# Minibinder variants against a bacterial nucleotidyl transferase domain protein

The starting design is a 68-residue minibinder directed at a bacterial polymerase nucleotidyl transferase domain-containing protein.

Target sequence: MIELDTIQEFNRRVVQMYKPQKVILFGSYATGTPSAESDVDILVILPFQGKSVAKSAEILNQIDPRFPIDLLVRTPEQVQDRLDKGDFFIQEIMHKGKVLYEAPHA

Starting binder: SMKVPWRRKLSDLVIESREELRARGPAGDDLIKQVHALYAEINKMIDNGASAKDLESALDKIREIVAQ

Folding the sequences together gives this model.
């Protein structure tokens, strides 16, 4: 099992380096049902250009977490577009996920 | 874990299927309900660690509804 402190350290480094709009823990670690084989599922919402898988790989290369992670990276516009389309997967992340970080608003 | 990739694949298929069925007007409404019931069923299969072969067969049930 991966401890919360380890997940929070990854979160702090993402926030420090990338200034995301939001970081959300989802999946079994958010619902309290992880197994020994569970990945830590994280959504990071920040503006970027290019493909999401490339941005995810960039973040993982920069931070190099030493635990199994499934990192999804999306722009705010991508998240809103999927919500507008009724994407049940994104809806569940936003409703049942645990918000690790949210940027302050003006 | 393969669970998140399967949930994304399922969600994409449901969105595509709903869009096509909605284009049929009221005639598509009952079929959309069937697609949503399969969404719930397939998520349970993912939770329970179903094989890739079983998950693809279940996704094919959604495709069959749209092909009606």
């Amino acid at each position: 099992m991966i401890e919360l402190d380890t997940i929070q350290e990854f979160n702090r480094r993402v926030v420090q380096m990338y200034k995301p709009q939001k970081v959300i823990l989802f999946g079994s670690y958010a619902t309290g049902t992880p197994s020994a084989e569970s990945d830590v599922d994280i959504l990071v919402i920040l503006p970027f250009q290019g493909k999401s898988v490339a941005k995810s790989a960039e973040i993982l290369n920069q931070i190099d977490p030493r635990f199994p992670i499934d990192l999804l990276v999306r722009t705010p516009e991508q998240v809103q577009d999927r919500l507008d389309k009724g994407d049940f997967f994104i809806q569940e992340i936003m409703h049942k996920g645990k918000v690790l970080y949210e940027a302050p608003h003006a | 874990s393969m669970k998140v990739p399967w949930r994304r694949k399922l969600s994409d298929l449901v969105i595509e299927s709903r869009e096509e069925l909605r284009a049929r007007g009221p005639a598509g409404d009952d079929l959309i309900k069937q697609v949503h019931a399969l969404y719930a069923e397939i998520n349970k299969m993912i939770d329970n660690g179903a094989s890739a072969k079983d998950l693809e067969s279940a996704l094919d049930k959604i495709r069959e509804i749209v092909a009606q």

Binder helix 1 supplies most of the interface, running from the target's strand residues Asp70 and Leu72, past Phe89 and Arg82, to the loop at Gly86 and Asp87. Helix 2 rests His36 and Tyr39 against target Phe88, and the binder's N-terminus meets target Asp39.

All structures and binding effects here are computed predictions, not experimental measurements. Each trial makes one replacement in the parent, meaning the best design so far, and is compared with it.

## Contacts outside helix 1

Trial 1 is mutant H36L, and predicted binding is greatly diminished. In the parent, binder His36 lies against target Phe88, whereas the variant cannot be placed reliably on the target. A branched leucine may be a poor substitute for a flat ring beside this phenylalanine.

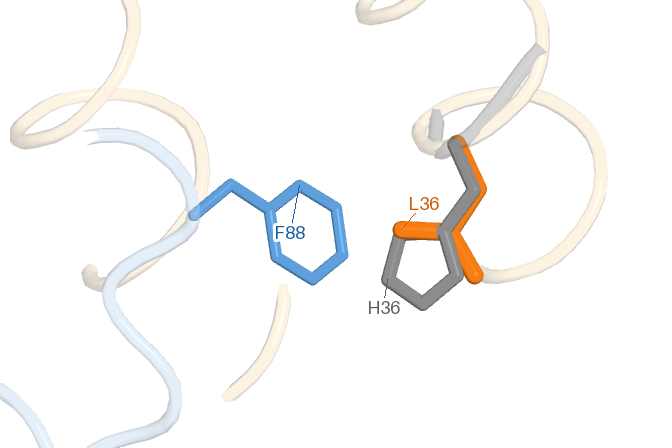
H36L laid onto the parent's pose near target Phe88, with the old side chain gray, the new one orange and the target's residues blue. Dashes in these pictures mark polar contacts in a single prediction; a bond that most other predictions lack is treated as absent in the text.

In trial 2, S1R sharply reduces modelled binding. Binder Ser1 sits against target Asp39 and makes a backbone hydrogen bond to it. Arginine might seem a natural partner for aspartate, but no dependable binding mode emerges, suggesting that a small residue fits better here.

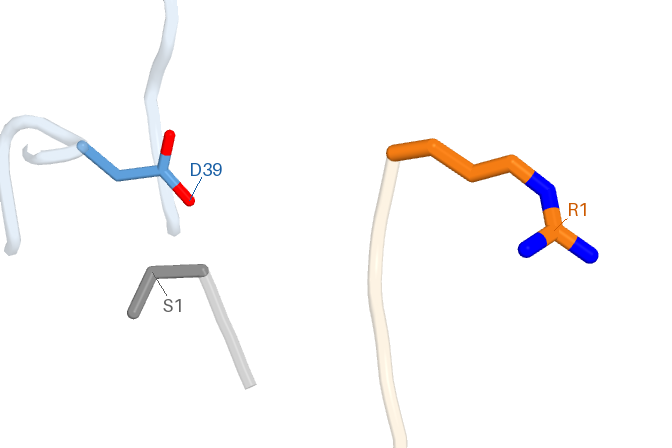
S1R laid onto the parent's pose, with target Asp39.

## Helix 1 and the target surface from Arg82 to Glu92

In silico, R7K (trial 3) should raise affinity substantially. Like the arginine, binder Lys7 leans on target Phe89, but it adds a salt bridge to target Glu92, and binder Val14 gains contact with target Phe88. The slimmer side chain may let the helix settle more snugly. R7K is carried forward.

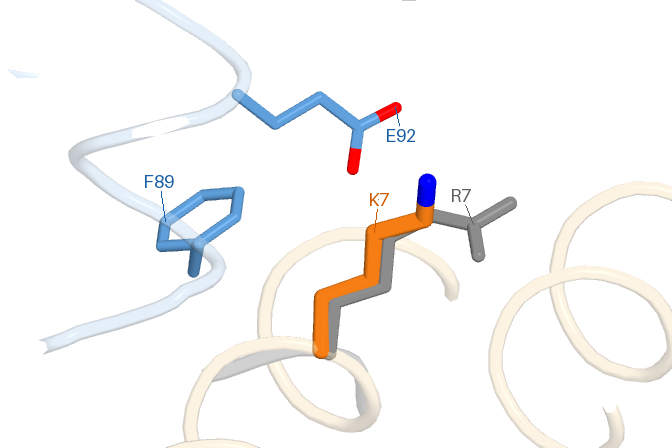
R7K with target Phe89 and Glu92.

For trial 4, S11D, the prediction is much weaker binding than the parent's. Binder Ser11 hydrogen-bonds to target Asp87 and touches Phe89; with aspartate, the binder's placement becomes uncertain. Repulsion between neighbouring carboxylates is a likely cause.

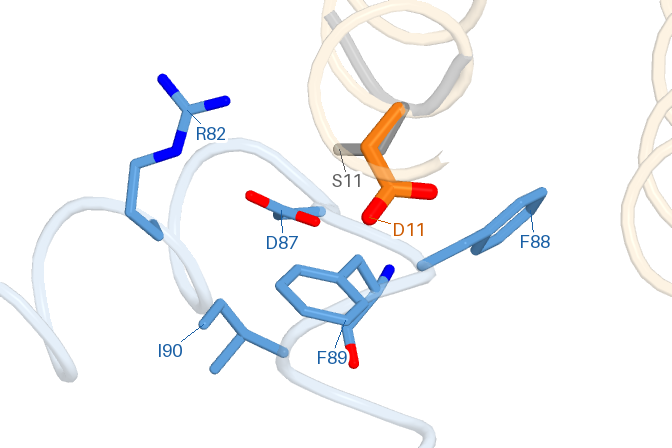
S11D laid onto the parent's pose, with target Arg82, Asp87, Phe88, Phe89 and Ile90.

Trial 5 makes the replacement I15R, and the outcome is a steep decline in predicted binding. Binder Ile15 covers target Lys85, Gly86 and Asp87, while the variant has no convincing docked arrangement. Arginine probably sacrifices compact nonpolar packing and brings positive charge near target Arg82 and Lys85.

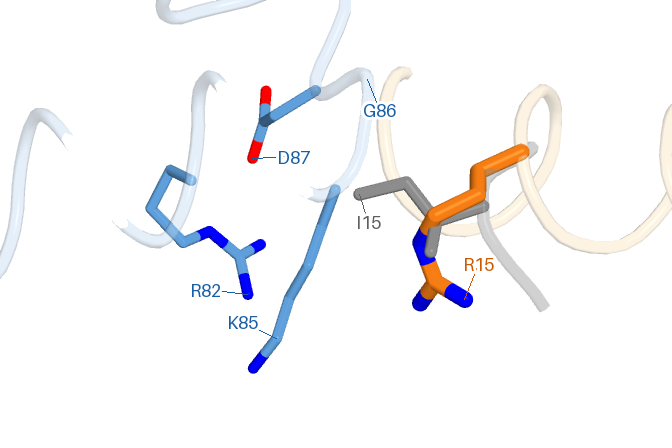
I15R with target Arg82, Lys85, Gly86 and Asp87.

Trial 6 is mutant D12A, and computed binding is severely diminished. Binder Asp12 forms a salt bridge with target Arg82, although it also lies near the like charge of target Asp87. Alanine removes both interactions and leaves the complex poorly defined, so the bridge appears to outweigh the repulsion.

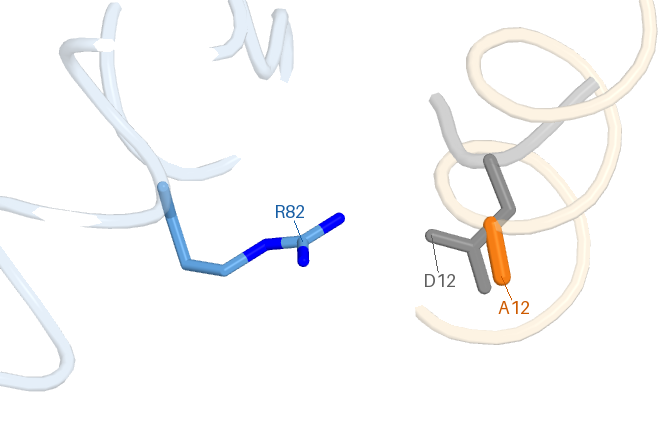
D12A with target Arg82.

In trial 7, R8P greatly reduces predicted binding. Proline keeps binder Arg8's contact with target Phe89 and removes a positive charge near target Arg74. Binder Ser11 gains a hydrogen bond to the target's Phe88 backbone, but Ser1 loses its bond to target Asp39, and Val4 and Ile15 part from target Phe26 and Lys85, respectively. Proline lacks the amide hydrogen that helices rely on and probably distorts helix 1.

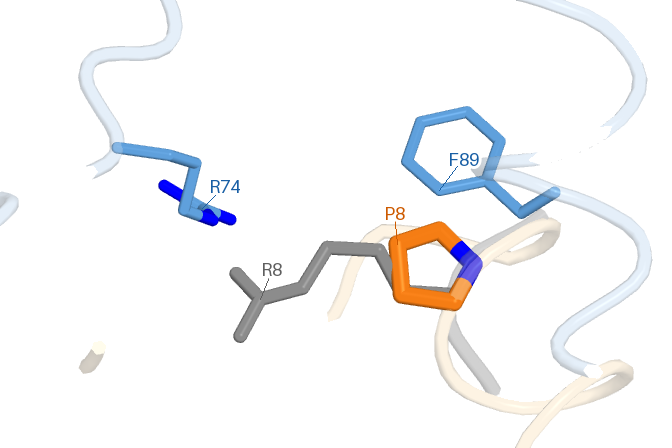
R8P with target Arg74 and Phe89.

In silico, D12P (trial 8) should lower affinity considerably. Binder Asp12's salt bridge to target Arg82 is no longer possible, and the variant has no trustworthy placement. Proline may add helix strain, though alanine suggests that losing the carboxylate is damaging enough.

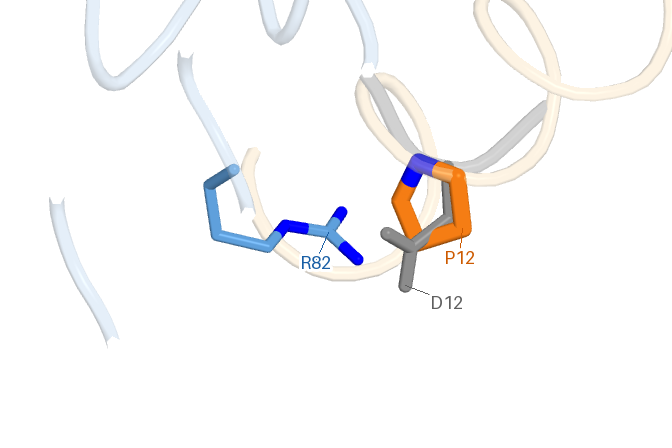
D12P laid onto the parent's pose, with target Arg82.

For trial 9, S11A, the prediction is improved binding. Binder Ala11 gives up serine's hydrogen bond to target Asp87 and only grazes that residue and Phe89. The contacts do not explain the gain; alanine may stabilize the helix or avoid the cost of burying a hydroxyl. S11A joins R7K in the parent.

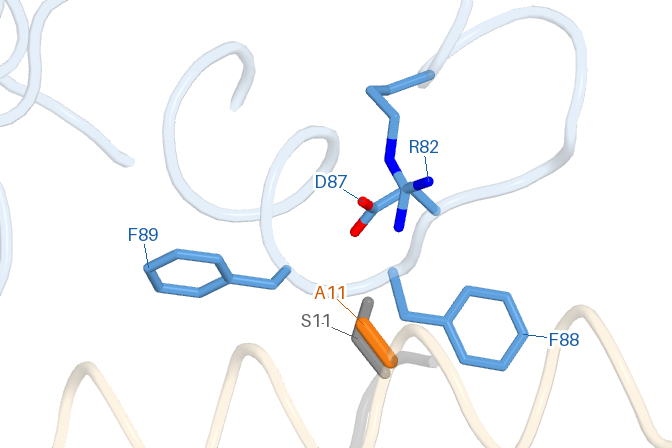
S11A with target Arg82, Asp87, Phe88 and Phe89.

Trial 10 introduces R18I, and the outcome is a large decline in modelled binding. Binder Arg18 hydrogen-bonds to the backbone of target Lys85 and Gly86, whereas Ile18 merely brushes target Phe88. Isoleucine has neither the reach nor the side-chain donors for those bonds, which likely accounts for the loss.

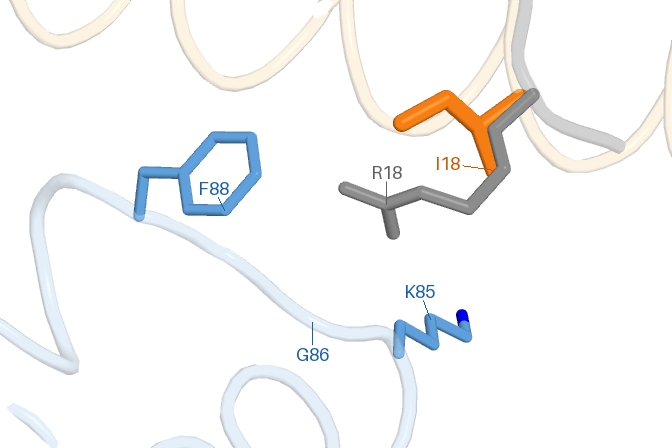
R18I with target Lys85, Gly86 and Phe88.

## Helix 2 and target Phe88

Trial 11 is mutant A40V, and predicted binding is strongly diminished. Neither residue at binder position 40 makes lasting contact with the target, yet binder Val4 loses its packing against target Asp70 and Leu72. The effect seems indirect, perhaps because the bulkier valine shifts the binder's helices.

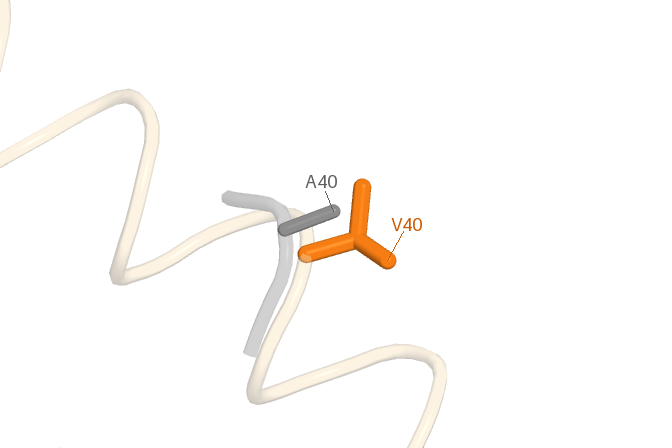
A40V, with no target residue close enough to be drawn.

In trial 12, Y39I reduces computed binding. Both side chains contact target Phe88, but the surroundings rearrange: binder Leu10, Ala11 and Asn43 meet that ring as Val14 and His36 leave it, and Lys7 loses its bridge to target Glu92. Tyrosine may hold Phe88 in a more favorable setting than the new contacts provide.

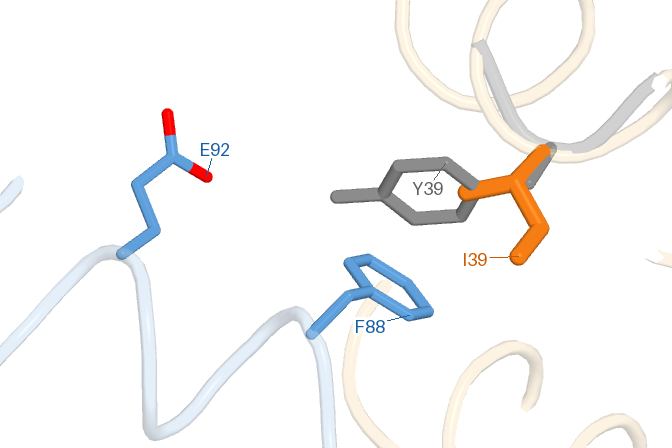
Y39I with target Phe88 and Glu92.

## The middle of helix 1

For trial 13, R8L, the prediction is stronger binding than the parent's. Binder Leu8 retains the contact with target Phe89 without placing a positive charge beside target Arg74, and unlike proline it suits a helix. Elsewhere, binder Asp12 is no longer close to target Asp87, and Lys7 loses its bridge to target Glu92. Relief of repulsion plausibly outweighs that loss. R8L is carried forward.

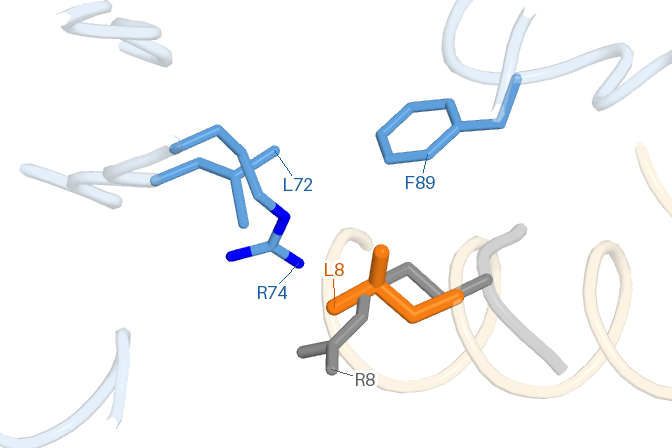
R8L with target Leu72, Arg74 and Phe89.

Trial 14 makes the replacement I15M, and the outcome is a decline in expected binding. Binder Met15 keeps isoleucine's contacts with target Lys85 and Asp87 and also reaches Arg82. These contacts leave the decline unexplained, although a flexible methionine may cost more to hold in place.

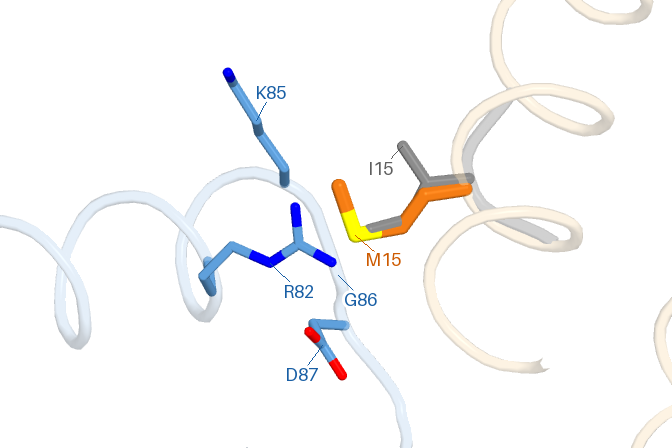
I15M with target Arg82, Lys85, Gly86 and Asp87.

Trial 15 is mutant D12A in the current parent, and predicted binding is greatly diminished. Binder Asp12 pairs with target Arg82, while Ala12 makes no persistent target contact. The same result in two backgrounds supports a central role for this salt bridge.

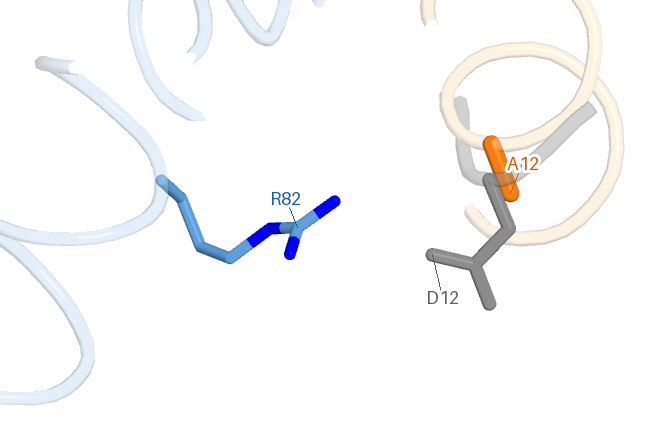
D12A beside target Arg82.

In silico, L8I (trial 16) should leave affinity about the same. Either side chain at binder position 8 rests on target Phe89, suggesting that the site tolerates both branching patterns. The parent keeps Leu8.

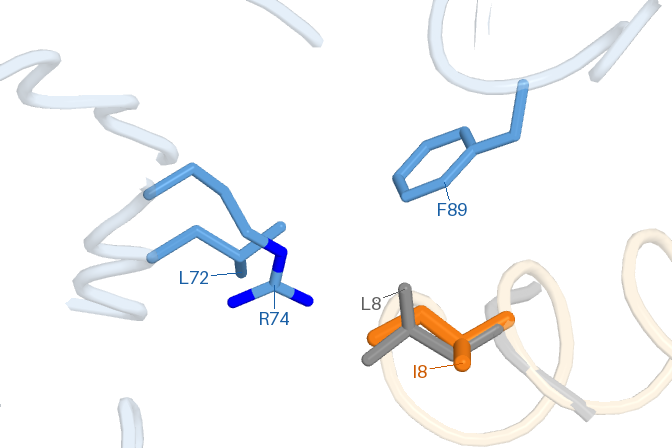
L8I with target Leu72, Arg74 and Phe89.

For trial 17, A11E, the prediction is far weaker binding. Binder Ala11 lightly touches target Arg82, Asp87 and Phe89, and the glutamate variant finds no reliable seat. As with aspartate, crowding and repulsion from Asp87 probably outweigh any attraction to Arg82.

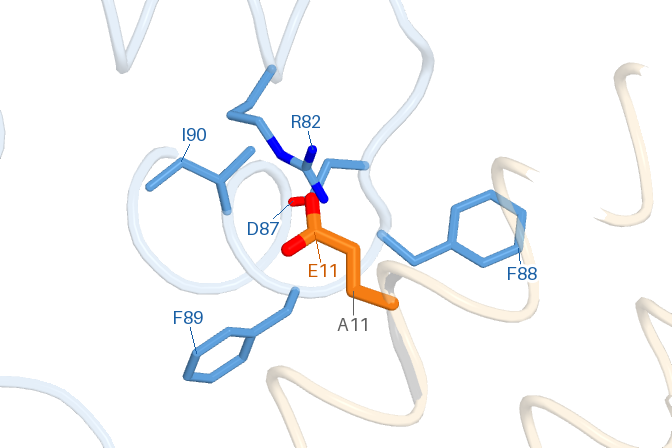
A11E laid onto the parent's pose, with target Arg82, Asp87, Phe88, Phe89 and Ile90.

## The whole interface

The best design combines R7K, R8L and S11A. Its interface is modelled with confidence, and it is predicted to bind far better than the start.

Best binder: SMKVPWKLKLADLVIESREELRARGPAGDDLIKQVHALYAEINKMIDNGASAKDLESALDKIREIVAQ

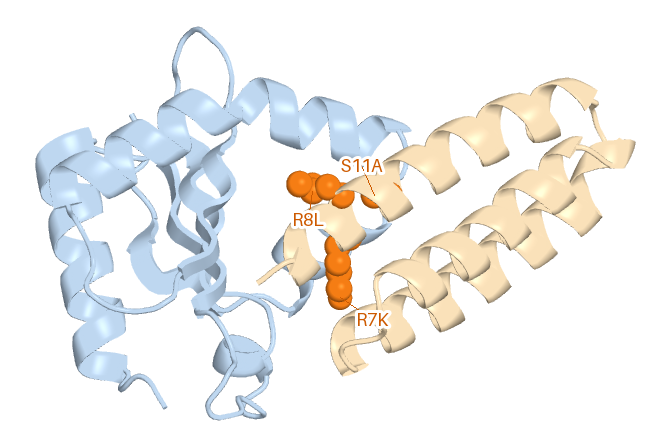
The whole final complex, with the target pale blue, the binder pale orange and the side chains that differ from the start as orange spheres.

The predictions favor a binder that packs around target Phe88 and Phe89 and anchors itself with polar contacts nearby. On helix 1, that means lysine over arginine at position 7, leucine or isoleucine at 8, a small uncharged alanine at 11, and isoleucine at 15. The apparent anchors are binder Asp12, paired with target Arg82, and Arg18, bonded to the target backbone at Lys85 and Gly86. Beyond helix 1, the predictions prefer the rings of binder His36 and Tyr39 against target Phe88, along with the small residues Ser1 and Ala40.

They disfavor acidic residues at binder position 11, arginine at 1, 8 or 15, proline within helix 1, and nonpolar replacements for either anchor. Additional contacts alone, as with Met15, do not ensure better predicted binding.